# Reading a nanobody interface with an XkdX family protein, swap by swap

The target was an XkdX family protein, represented by a short chain that may be a single domain of it.

Target sequence: MPIDWYTYIKGFYEDGLWTKKQVHDVVAAGRITPEQYEEITGDPYDPDSPPNEDENVTNSEQEA

The binder was a nanobody of 118 residues, starting from this sequence: QVKLEESGGGLVQAGGSLRLSCAASGRTDDLLFMGWFRQTPGKERELVAAIFIINGNTHYADSVKGRFTISRDNAKSTVYLQMNSLKPEDTAVYYCAAFREDDLEIYWGPGTQVTVSS

Here is the predicted structure of the unmutated complex.
């Protein structure tokens, strides 16, 4: 009955719908693992250094 | 707490259309997205469509692109799923979902059955 958070968060992130900060937040909530965070974002997961909300700027250019 | 109430499910012939509605009540002021998931027996719930509340951007499963449209009533925390060109493969229980940013929890409606006959 659980949903596939990894697939959905990856899709949201790749489409520019979620920021790196939002992906980081759901690791802490237990929806994905730190390894999955790194697979999605390309950055290592650091619980003490959450990314800024505007880290998703490059995805906006891809939508144009 | 977020409470979700769905309506609009039913039996429809292939090629037909249905419109699902979902009303959210309770703590709706920090929803990140609302959307629709569907589930067939023995499988996980799968995302069908989502609408992101702040910017109105939408996301669709590949299997429904071009056939389904998610929309939102700006005056209410209500979302709609217009389902056109329905196929027997669309048969499932459709669950309204809301994701609150404050607690990072997903909230579910009770589900509505959609059955598409060939």
């Amino acid at each position: 009955m659980p949903i596939d958070w990894y697939t959905y968060i990856k899709g949201f992130y790749e489409d520019g719908l979620w920021t790196k900060k939002q992906v980081h937040d759901v690791v802490a909530a237990g929806r994905i693992t730190p390894e999955q965070y790194e697979e999605i974002t390309g950055d290592p997961y650091d619980p003490d250094s959450p990314p800024n909300e505007d880290e998703n700027v490059t995805n906006s250019e891809q939508e144009a | 707490q977020v409470k979700l109430e769905e309506s609009g499910g039913g039996l429809v012939q292939a090629g037909g259309s249905l419109r699902l509605s979902c009303a959210a009540s309770g703590r709706t002021d920090d929803l990140l997205f609302m959307g629709w998931f569907r589930q067939t027996p023995g499988k996980e719930r799968e995302l069908v469509a989502a609408i992101f509340i702040i910017n109105g951007n939408t996301h669709y499963a590949d299997s429904v692109k071009g056939r389904f449209t998610i929309s939102r009533d700006n005056a209410k925390s209500t979302v709609y799923l217009q389902m056109n060109s329905l196929k027997p493969e669309d048969t499932a229980v459709y669950y309204c979902a809301a994701f609150r940013e404050d607690d990072l929890e997903i909230y579910w409606g009770p589900g509505t059955q959609v059955t598409v006959s060939s």

The site on the target combined helices and loops. Ile3, Trp5, Tyr8, Phe12, Leu17 and Trp18 offered a largely hydrophobic surface, accompanied by Asp15 and Gly16, a helix bearing Gln22, Asp25, Val26 and Ala29, and the loop residue Arg31. The nanobody met it with framework residues and all three binding loops, CDR1, CDR2 and CDR3. Numbering runs sequentially along each chain and follows no antibody scheme.

All structures here were modeled, so every effect on binding is a prediction, not a measurement. Each step was made from, and compared with, the best design so far, called the reference.

## Step 1: I53F

The binder's Ile53, in CDR2, had no lasting contact with the target and was swapped for phenylalanine. Computed binding stayed about level. The new ring found no partner either, which probably explains the indifference. The starting design remained the reference.

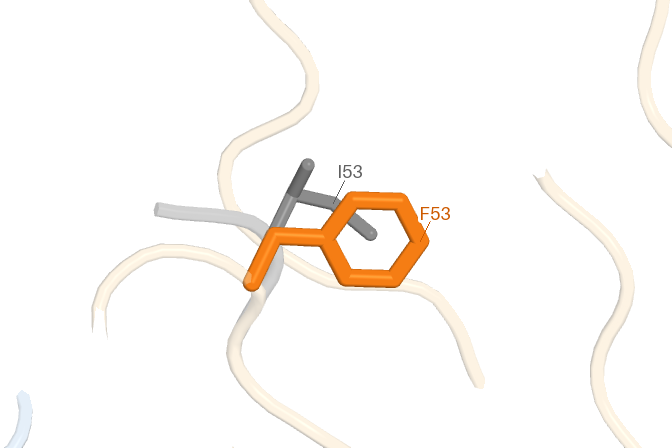
I53F, with no target residue near enough to draw; close-ups show old side chains in gray, new ones in orange and target residues in blue. The close-ups each come from a single predicted structure, whose polar contacts are dashed; only those that persist from model to model count as bonds in the text.

## Step 2: F33Y

Phe33 in CDR1 rested against the target's Phe12, and tyrosine added a hydroxyl to its ring. The swap was predicted to be harmful and was dropped. The variant could not be placed reliably on the target, but burying a hydroxyl without a hydrogen-bond partner is a plausible cost.

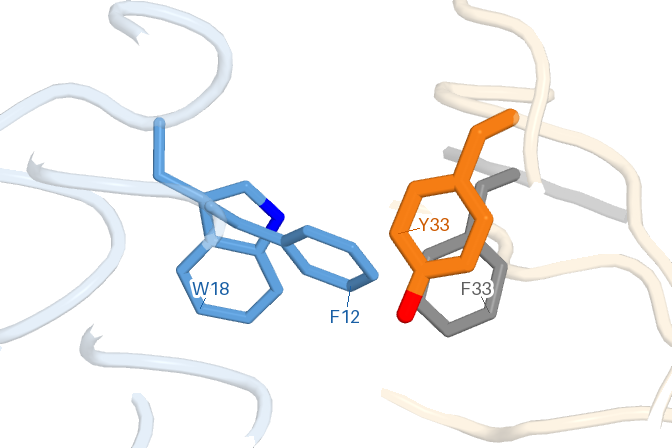
F33Y with the target's Phe12 and Trp18.

## Step 3: L32V

Valine replaced CDR1's Leu32, which lay against the target's Trp18 and Gln22. This was predicted to be harmless, though it did not displace the reference. The shorter side chain only grazed those two residues, suggesting that leucine's packing there had contributed little.

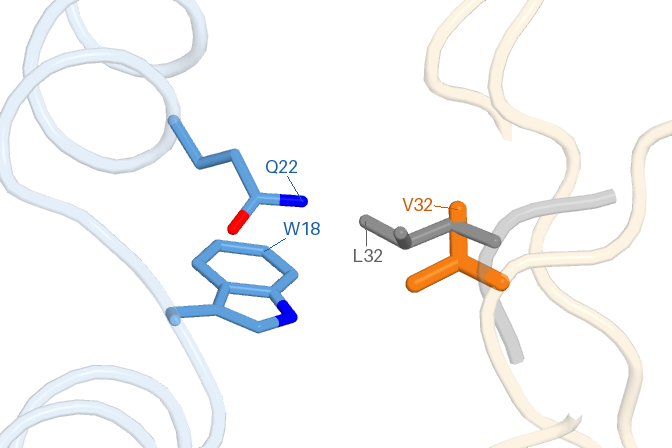
L32V beside the target's Trp18 and Gln22.

## Step 4: A50N

Ala50 in CDR2, whose methyl group touched the target's Phe12, became asparagine. Computed binding went down, so alanine stayed. No dependable model of the complex emerged; a larger, polar amide may have fitted poorly against the aromatic ring.

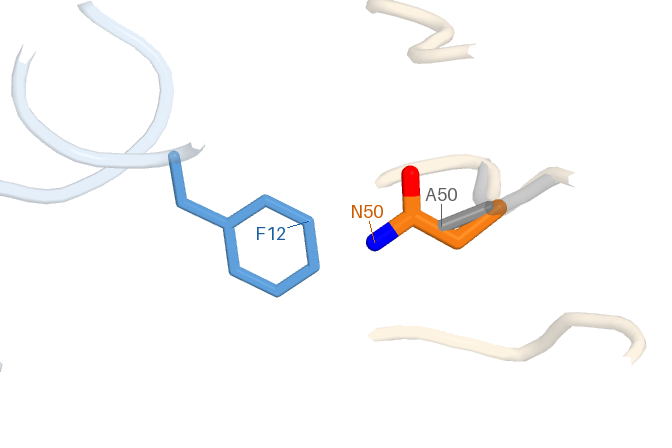
A50N laid onto the reference pose, with the target's Phe12.

## Step 5: F52E/N57S

Two CDR2 residues changed together. Phe52, which contacted the target's Phe12, Leu17 and Trp18, became glutamate, and Asn57, which touched Leu17, became serine. The pair was predicted to be harmful and was set aside. Its contacts were uncertain. Putting a charge against three hydrophobic residues seemed the likelier problem, although neither swap was tested alone.

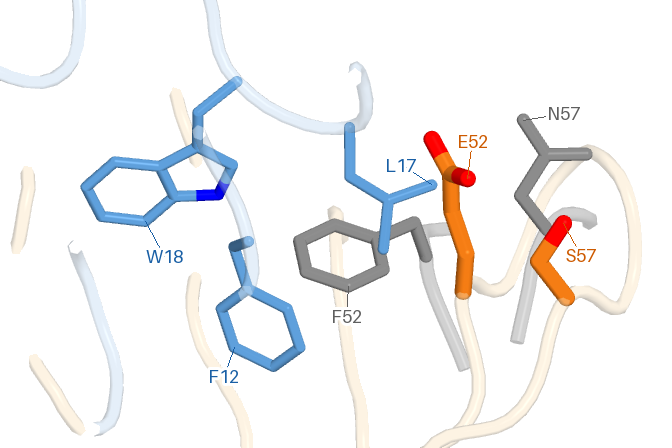
F52E/N57S with the target's Phe12, Leu17 and Trp18.

## Step 6: L32D/F99L/E105D

The binder's Leu32, next to the target's Trp18 and Gln22, became aspartate. In CDR3, leucine replaced Phe99, which met the target's Trp5 and Trp18, and aspartate replaced Glu105, which formed a salt bridge with the target's Arg31. Computed binding went down, and the reference stood. With no trustworthy pose, the cause stayed open. Aspartate is one carbon shorter than glutamate, so a strained salt bridge was one possibility.

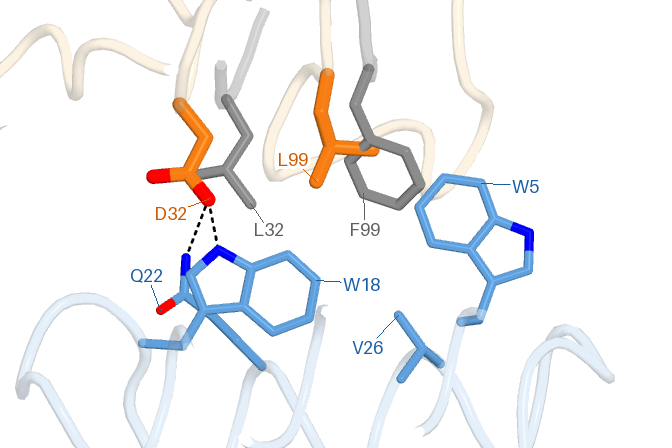
F99L and L32D with the target's Trp5, Trp18, Gln22 and Val26.

## Step 7: F52Y/L104I

Tyrosine replaced the binder's Phe52, over the target's Phe12, Leu17 and Trp18. Isoleucine replaced CDR3's Leu104, which touched the target's Asp25 and Ala29 and made a backbone hydrogen bond to Arg31. These swaps were predicted to be harmful together and were not kept. The binding geometry was unresolved. Either a buried hydroxyl or branching nearer the loop's backbone could have disturbed the fit.

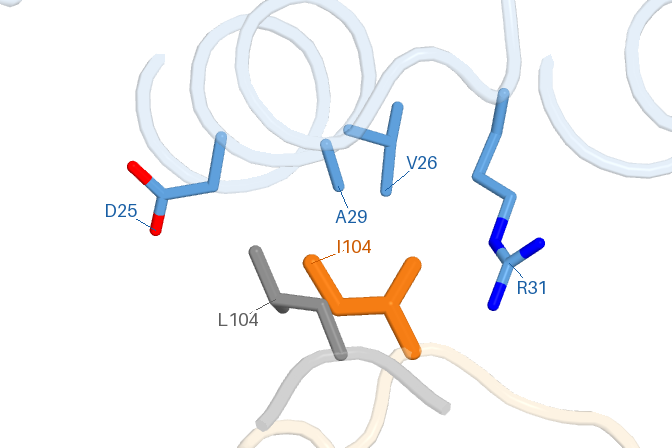
L104I with the target's Asp25, Val26, Ala29 and Arg31.

## Step 8: F52L/N57I

The binder's Phe52, on that same hydrophobic trio, became leucine, while Asn57, on the target's Leu17, became isoleucine. Computed binding fell, leaving the reference unchanged. New contacts could not be assigned with confidence. Both replacements were nonpolar, so hydrophobicity alone was apparently insufficient here, and shape may have mattered too.

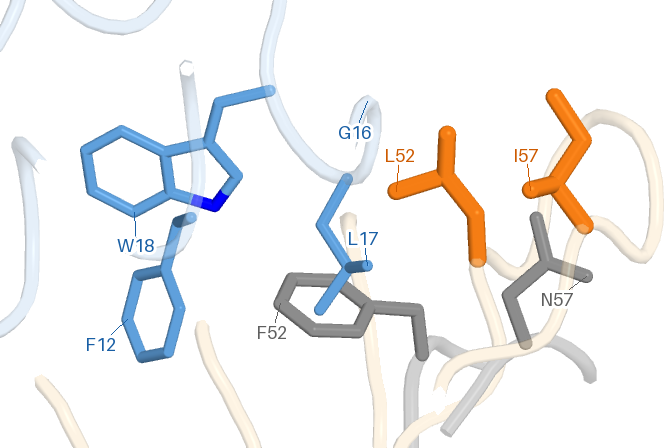
F52L/N57I near the target's Phe12, Gly16, Leu17 and Trp18.

## Step 9: F99L/L104Y

In CDR3, leucine replaced Phe99, a partner of the target's Trp5 and Trp18, and tyrosine replaced Leu104, a partner of its Asp25, Ala29 and Arg31. The combination was predicted to be harmless but was not adopted. Leu99 still reached both tryptophans. Tyr104 kept the old contacts and added the target's Trp18 and Val26. The extra packing either mattered little or offset a cost of the other swap.

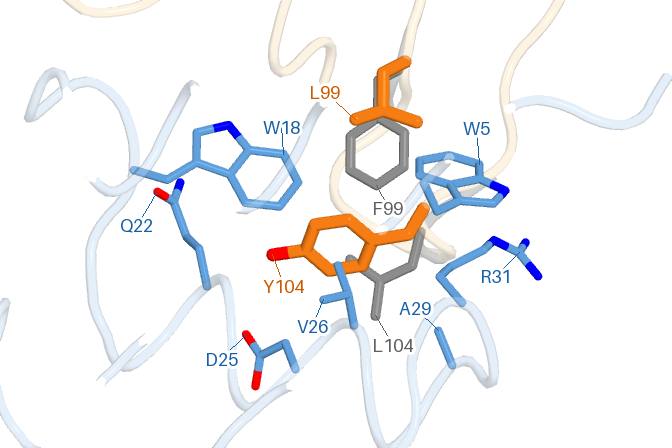
F99L/L104Y among the target's Trp5, Trp18, Asp25, Val26, Ala29 and Arg31.

## Step 10: L104G

Glycine removed the binder's Leu104 side chain from the target's Asp25 and Ala29. Computed binding held roughly steady, and the reference stayed. The backbone hydrogen bond to the target's Arg31 survived. Elsewhere, the binder's Phe33, Arg45 and Phe99 gained contacts with the target's Trp5, Ile3 and Val26, respectively, while its His59 lost a hydrogen bond to the target's Asp15. The leucine side chain seemed dispensable, perhaps because the interface could readjust.

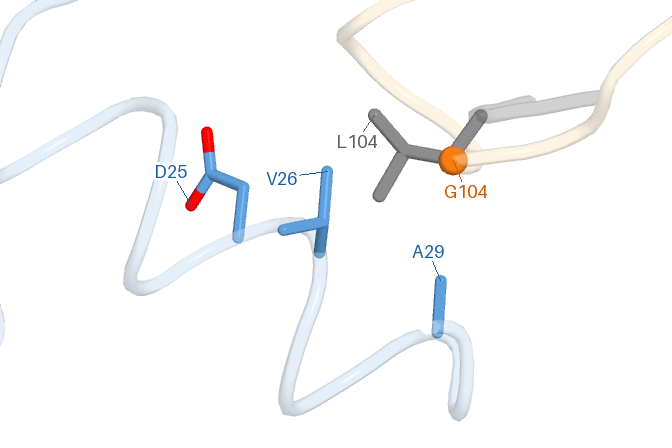
L104G with the target's Asp25, Val26 and Ala29.

## Step 11: N57R

Asn57 in CDR2, which leaned on the target's Leu17, was swapped for arginine. Computed binding went up, and this design became the reference. Arg57 retained the Leu17 contact and hydrogen-bonded to the backbone of the target's Asp15 and Gly16. Carbonyl oxygens near the end of a helix often lack partners, and arginine's length and multiple donors probably let it reach them.

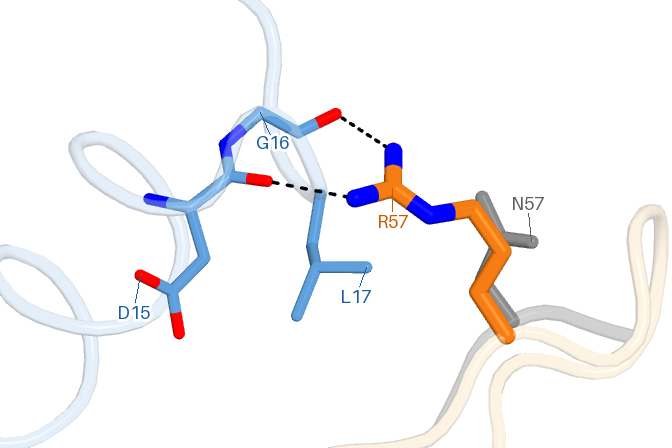
N57R with the target's Asp15, Gly16 and Leu17.

## Step 12: F33I/R57K

Isoleucine replaced the binder's Phe33, against the target's Phe12, and lysine replaced Arg57, which engaged the target's Asp15, Gly16 and Leu17. The pair was predicted to be harmful and was discarded. No reliable pose was available to explain why. Lysine preserved the charge but lacked arginine's broad hydrogen-bonding group, while isoleucine offered a different shape from a flat ring; either could have mattered.

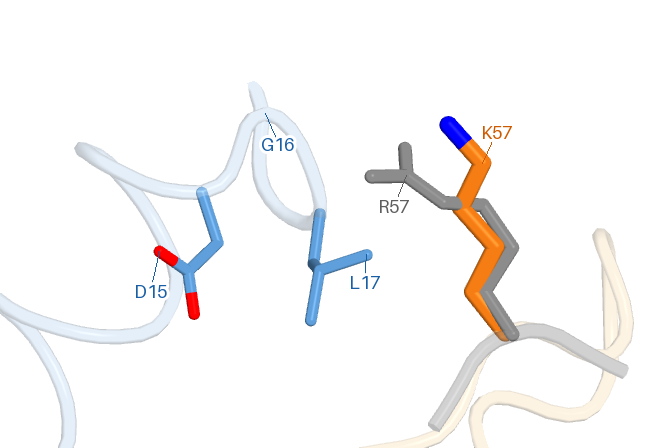
R57K beside the target's Asp15, Gly16 and Leu17.

## Step 13: F33L/F52N/R57K

The binder's Phe33, on the target's Phe12, became leucine; Phe52, on Phe12, Leu17 and Trp18, became asparagine; and Arg57, on the stretch from Asp15 to Leu17, became lysine. Computed binding was about unchanged, so the reference was retained.

Leu33 now spanned the target's Phe12, Leu17 and Trp18. Asn52 touched Leu17 and hydrogen-bonded to its backbone, Lys57 lay against Gly16 and Leu17, and the binder's Asn55 gained a hydrogen bond to the Gly16 backbone. Leucine appeared to inherit Phe52's packing role, with the new polar bonds perhaps compensating for arginine's.

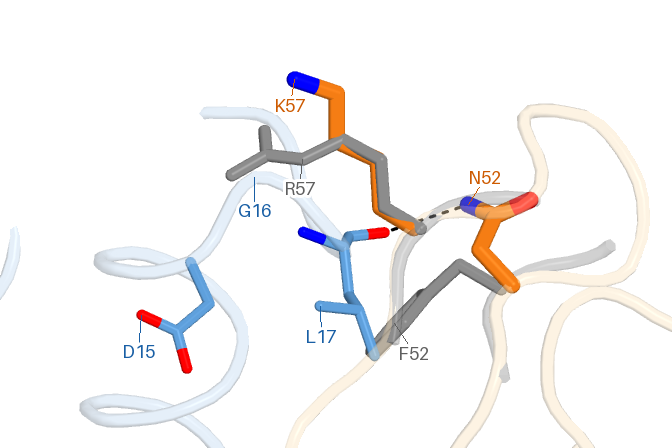
R57K and F52N, with the old binder laid onto the new pose, near the target's Asp15, Gly16 and Leu17.

## Step 14: F52L/E101L/L104W/I106R

Leucines replaced the binder's Phe52, on the hydrophobic trio, and Glu101, then hydrogen-bonded to the target's Gln22. Leu104, by the target's Asp25, Ala29 and Arg31, became tryptophan, and Ile106, on the target's Trp5, became arginine. Computed binding went down sharply, and nothing was kept. The complex could not be modeled convincingly. Lost aromatic packing, a lost hydrogen bond, crowding and a charge beside Trp5 were all possible contributors.

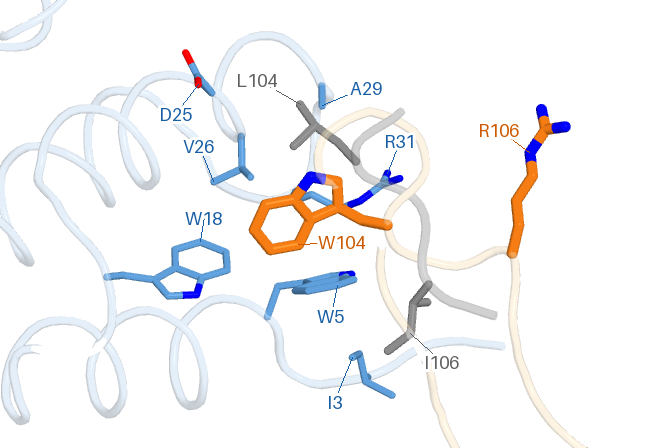
L104W and I106R laid onto the reference pose, with target residues including Ile3, Trp5, Trp18, Asp25 and Arg31.

## Step 15: L32D/F99L/D103T

Aspartate replaced the binder's Leu32, on the target's Trp18, and leucine replaced Phe99, on Trp5 and Trp18. CDR3's Asp103, with no stable target contact, became threonine. The set was predicted to be helpful and was carried forward.

Asp32 hydrogen-bonded to Trp18, whose ring NH is a natural donor for a carboxylate, and Leu99 touched Trp18 alone. The binder's Glu44 met the target's Pro2 and Ile3 but approached the like-charged Asp4. Binder residues Phe37, Leu47 and Glu101 lost, respectively, packing with Ile3 and hydrogen bonds to Tyr8 and Gln22. The new Trp18 bond may have helped, but L32D/F99L had also appeared in step 6, so the accompanying residues apparently mattered.

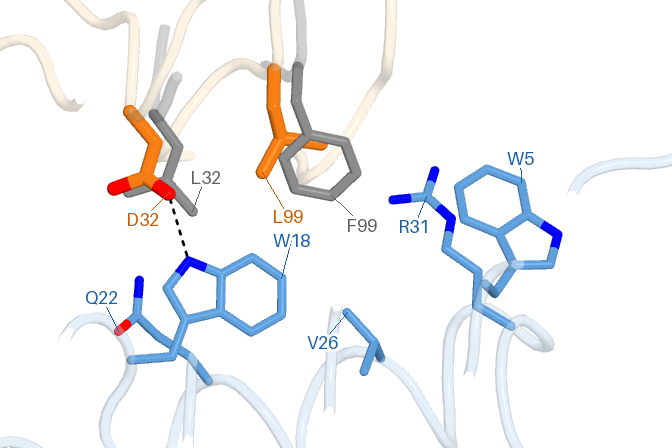
F99L and L32D among the target's Trp5, Trp18, Gln22, Val26 and Arg31.

## Step 16: N55H/R100D/L104K/I106L

Asn55 in CDR2 and Arg100 in CDR3, neither in steady contact with the target, became histidine and aspartate. Lysine replaced Leu104, by the target's Asp25 and Arg31, and leucine replaced Ile106, on its Trp5. Computed binding went up, giving a new reference.

His55 touched the target's Leu17 and hydrogen-bonded to its backbone. Lys104 lay along Val26 and Ala29, keeping the backbone bond to Arg31, and Leu106 stayed on Trp5. The binder's Asp32 added packing with Trp18 and a hydrogen bond to Gln22, Phe37 regained Ile3, and Glu44 lost its contacts near the target's N terminus. Histidine's new bond and lysine's charge near the target's Asp25 were plausible benefits, though neither was isolated.

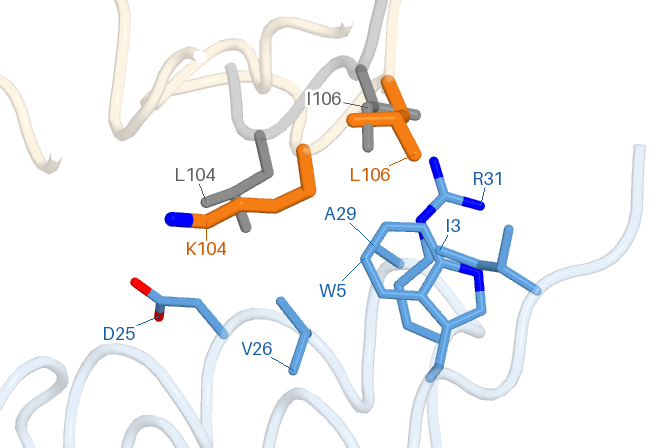
L104K and I106L with the target's Ile3, Trp5, Asp25, Val26, Ala29 and Arg31.

## Step 17: I54S/D102Y

Ile54 in CDR2 became serine, and Asp102 in CDR3 became tyrosine; neither had touched the target consistently. The swaps were predicted to be helpful, and both entered the reference. Neither new residue made a lasting contact, so the interface did not explain the gain.

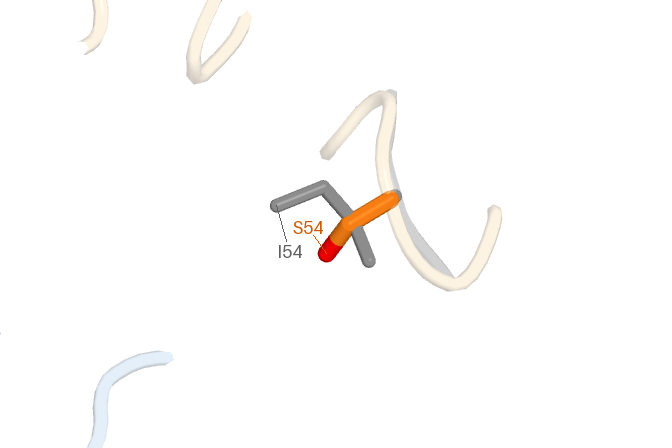
I54S, with no target residue close enough to show.

## Step 18: D32N/L99F/K104N/E105R

Asparagines replaced the binder's Asp32, bonded to the target's Trp18 and Gln22, and Lys104, along its Asp25, Val26, Ala29 and Arg31. Leu99, on the target's Trp5 and Trp18, returned to phenylalanine, and Glu105, by now just brushing Arg31, became arginine. Computed binding dropped steeply, and the reference stood.

Asn32 kept Trp18 but lost Gln22, and Asn104 kept only Ala29 and the backbone bond to Arg31. Phe99 touched both tryptophans, while Arg105 skimmed Arg31. The lost contacts and repulsion between the two arginines may have combined to cause the decline.

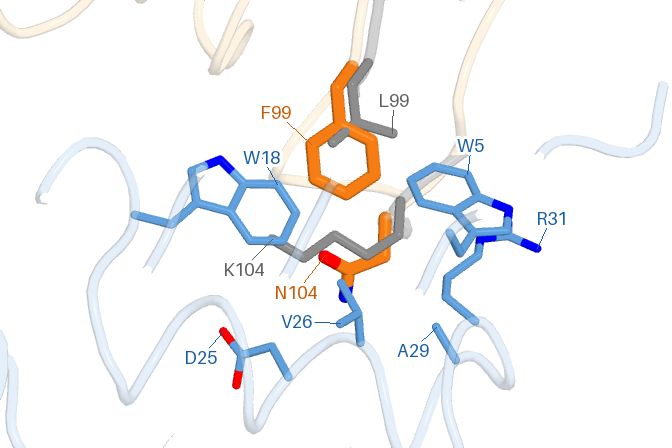
K104N and L99F with the target's Trp5, Trp18, Asp25, Val26, Ala29 and Arg31.

## The resulting design

The best design overall came from step 17: QVKLEESGGGLVQAGGSLRLSCAASGRTDDLDFMGWFRQTPGKERELVAAIFISHGRTHYADSVKGRFTISRDNAKSTVYLQMNSLKPEDTAVYYCAALDEYTKELYWGPGTQVTVSS

It carried L32D/I54S/N55H/N57R/F99L/R100D/D102Y/D103T/L104K/I106L. Its computed binding was far above that of the start, and its interface was modeled with confidence.

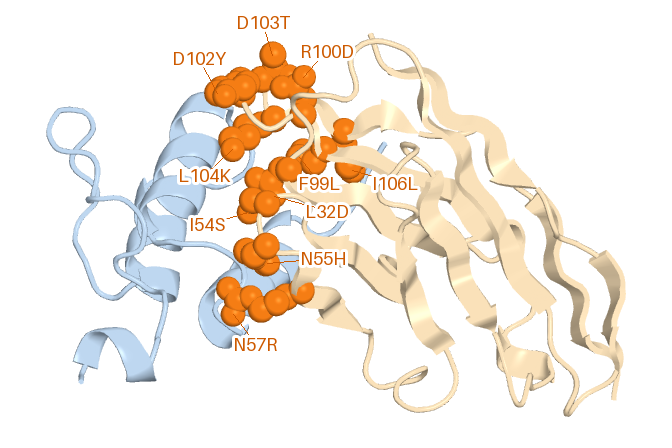
The final complex, with the target in pale blue, the binder in pale orange and side chains that differ from the start as orange spheres.

## What this target wants from a binder

The predictions favored hydrophobic cover for the target's aromatic surface. The binder's Phe33 and Phe52 covered the patch formed by Phe12, Leu17 and Trp18, while leucines at 99 and 106 met Trp5. Every variant that replaced Phe52 also carried other swaps, and only the one with Leu33 covering that patch held level. The binder's Phe37, Leu47, His59 and Trp108 also made contacts but were never varied.

Around this core, the predictions favored hydrogen-bonding side chains. Arginine at binder position 57, reaching the target's backbone near Gly16, was the only gain traced to a single swap. Asp32 and His55 were supported only within groups. Position 104 tolerated glycine and, alongside other swaps, tyrosine or lysine, with its backbone bond to the target's Arg31 persisting in each.

The models disfavored tyrosine at binder position 33 and asparagine in place of the small Ala50. Less directly, they argued against a charge at 52 or 106, and against arginine at 105 beside the target's Arg31.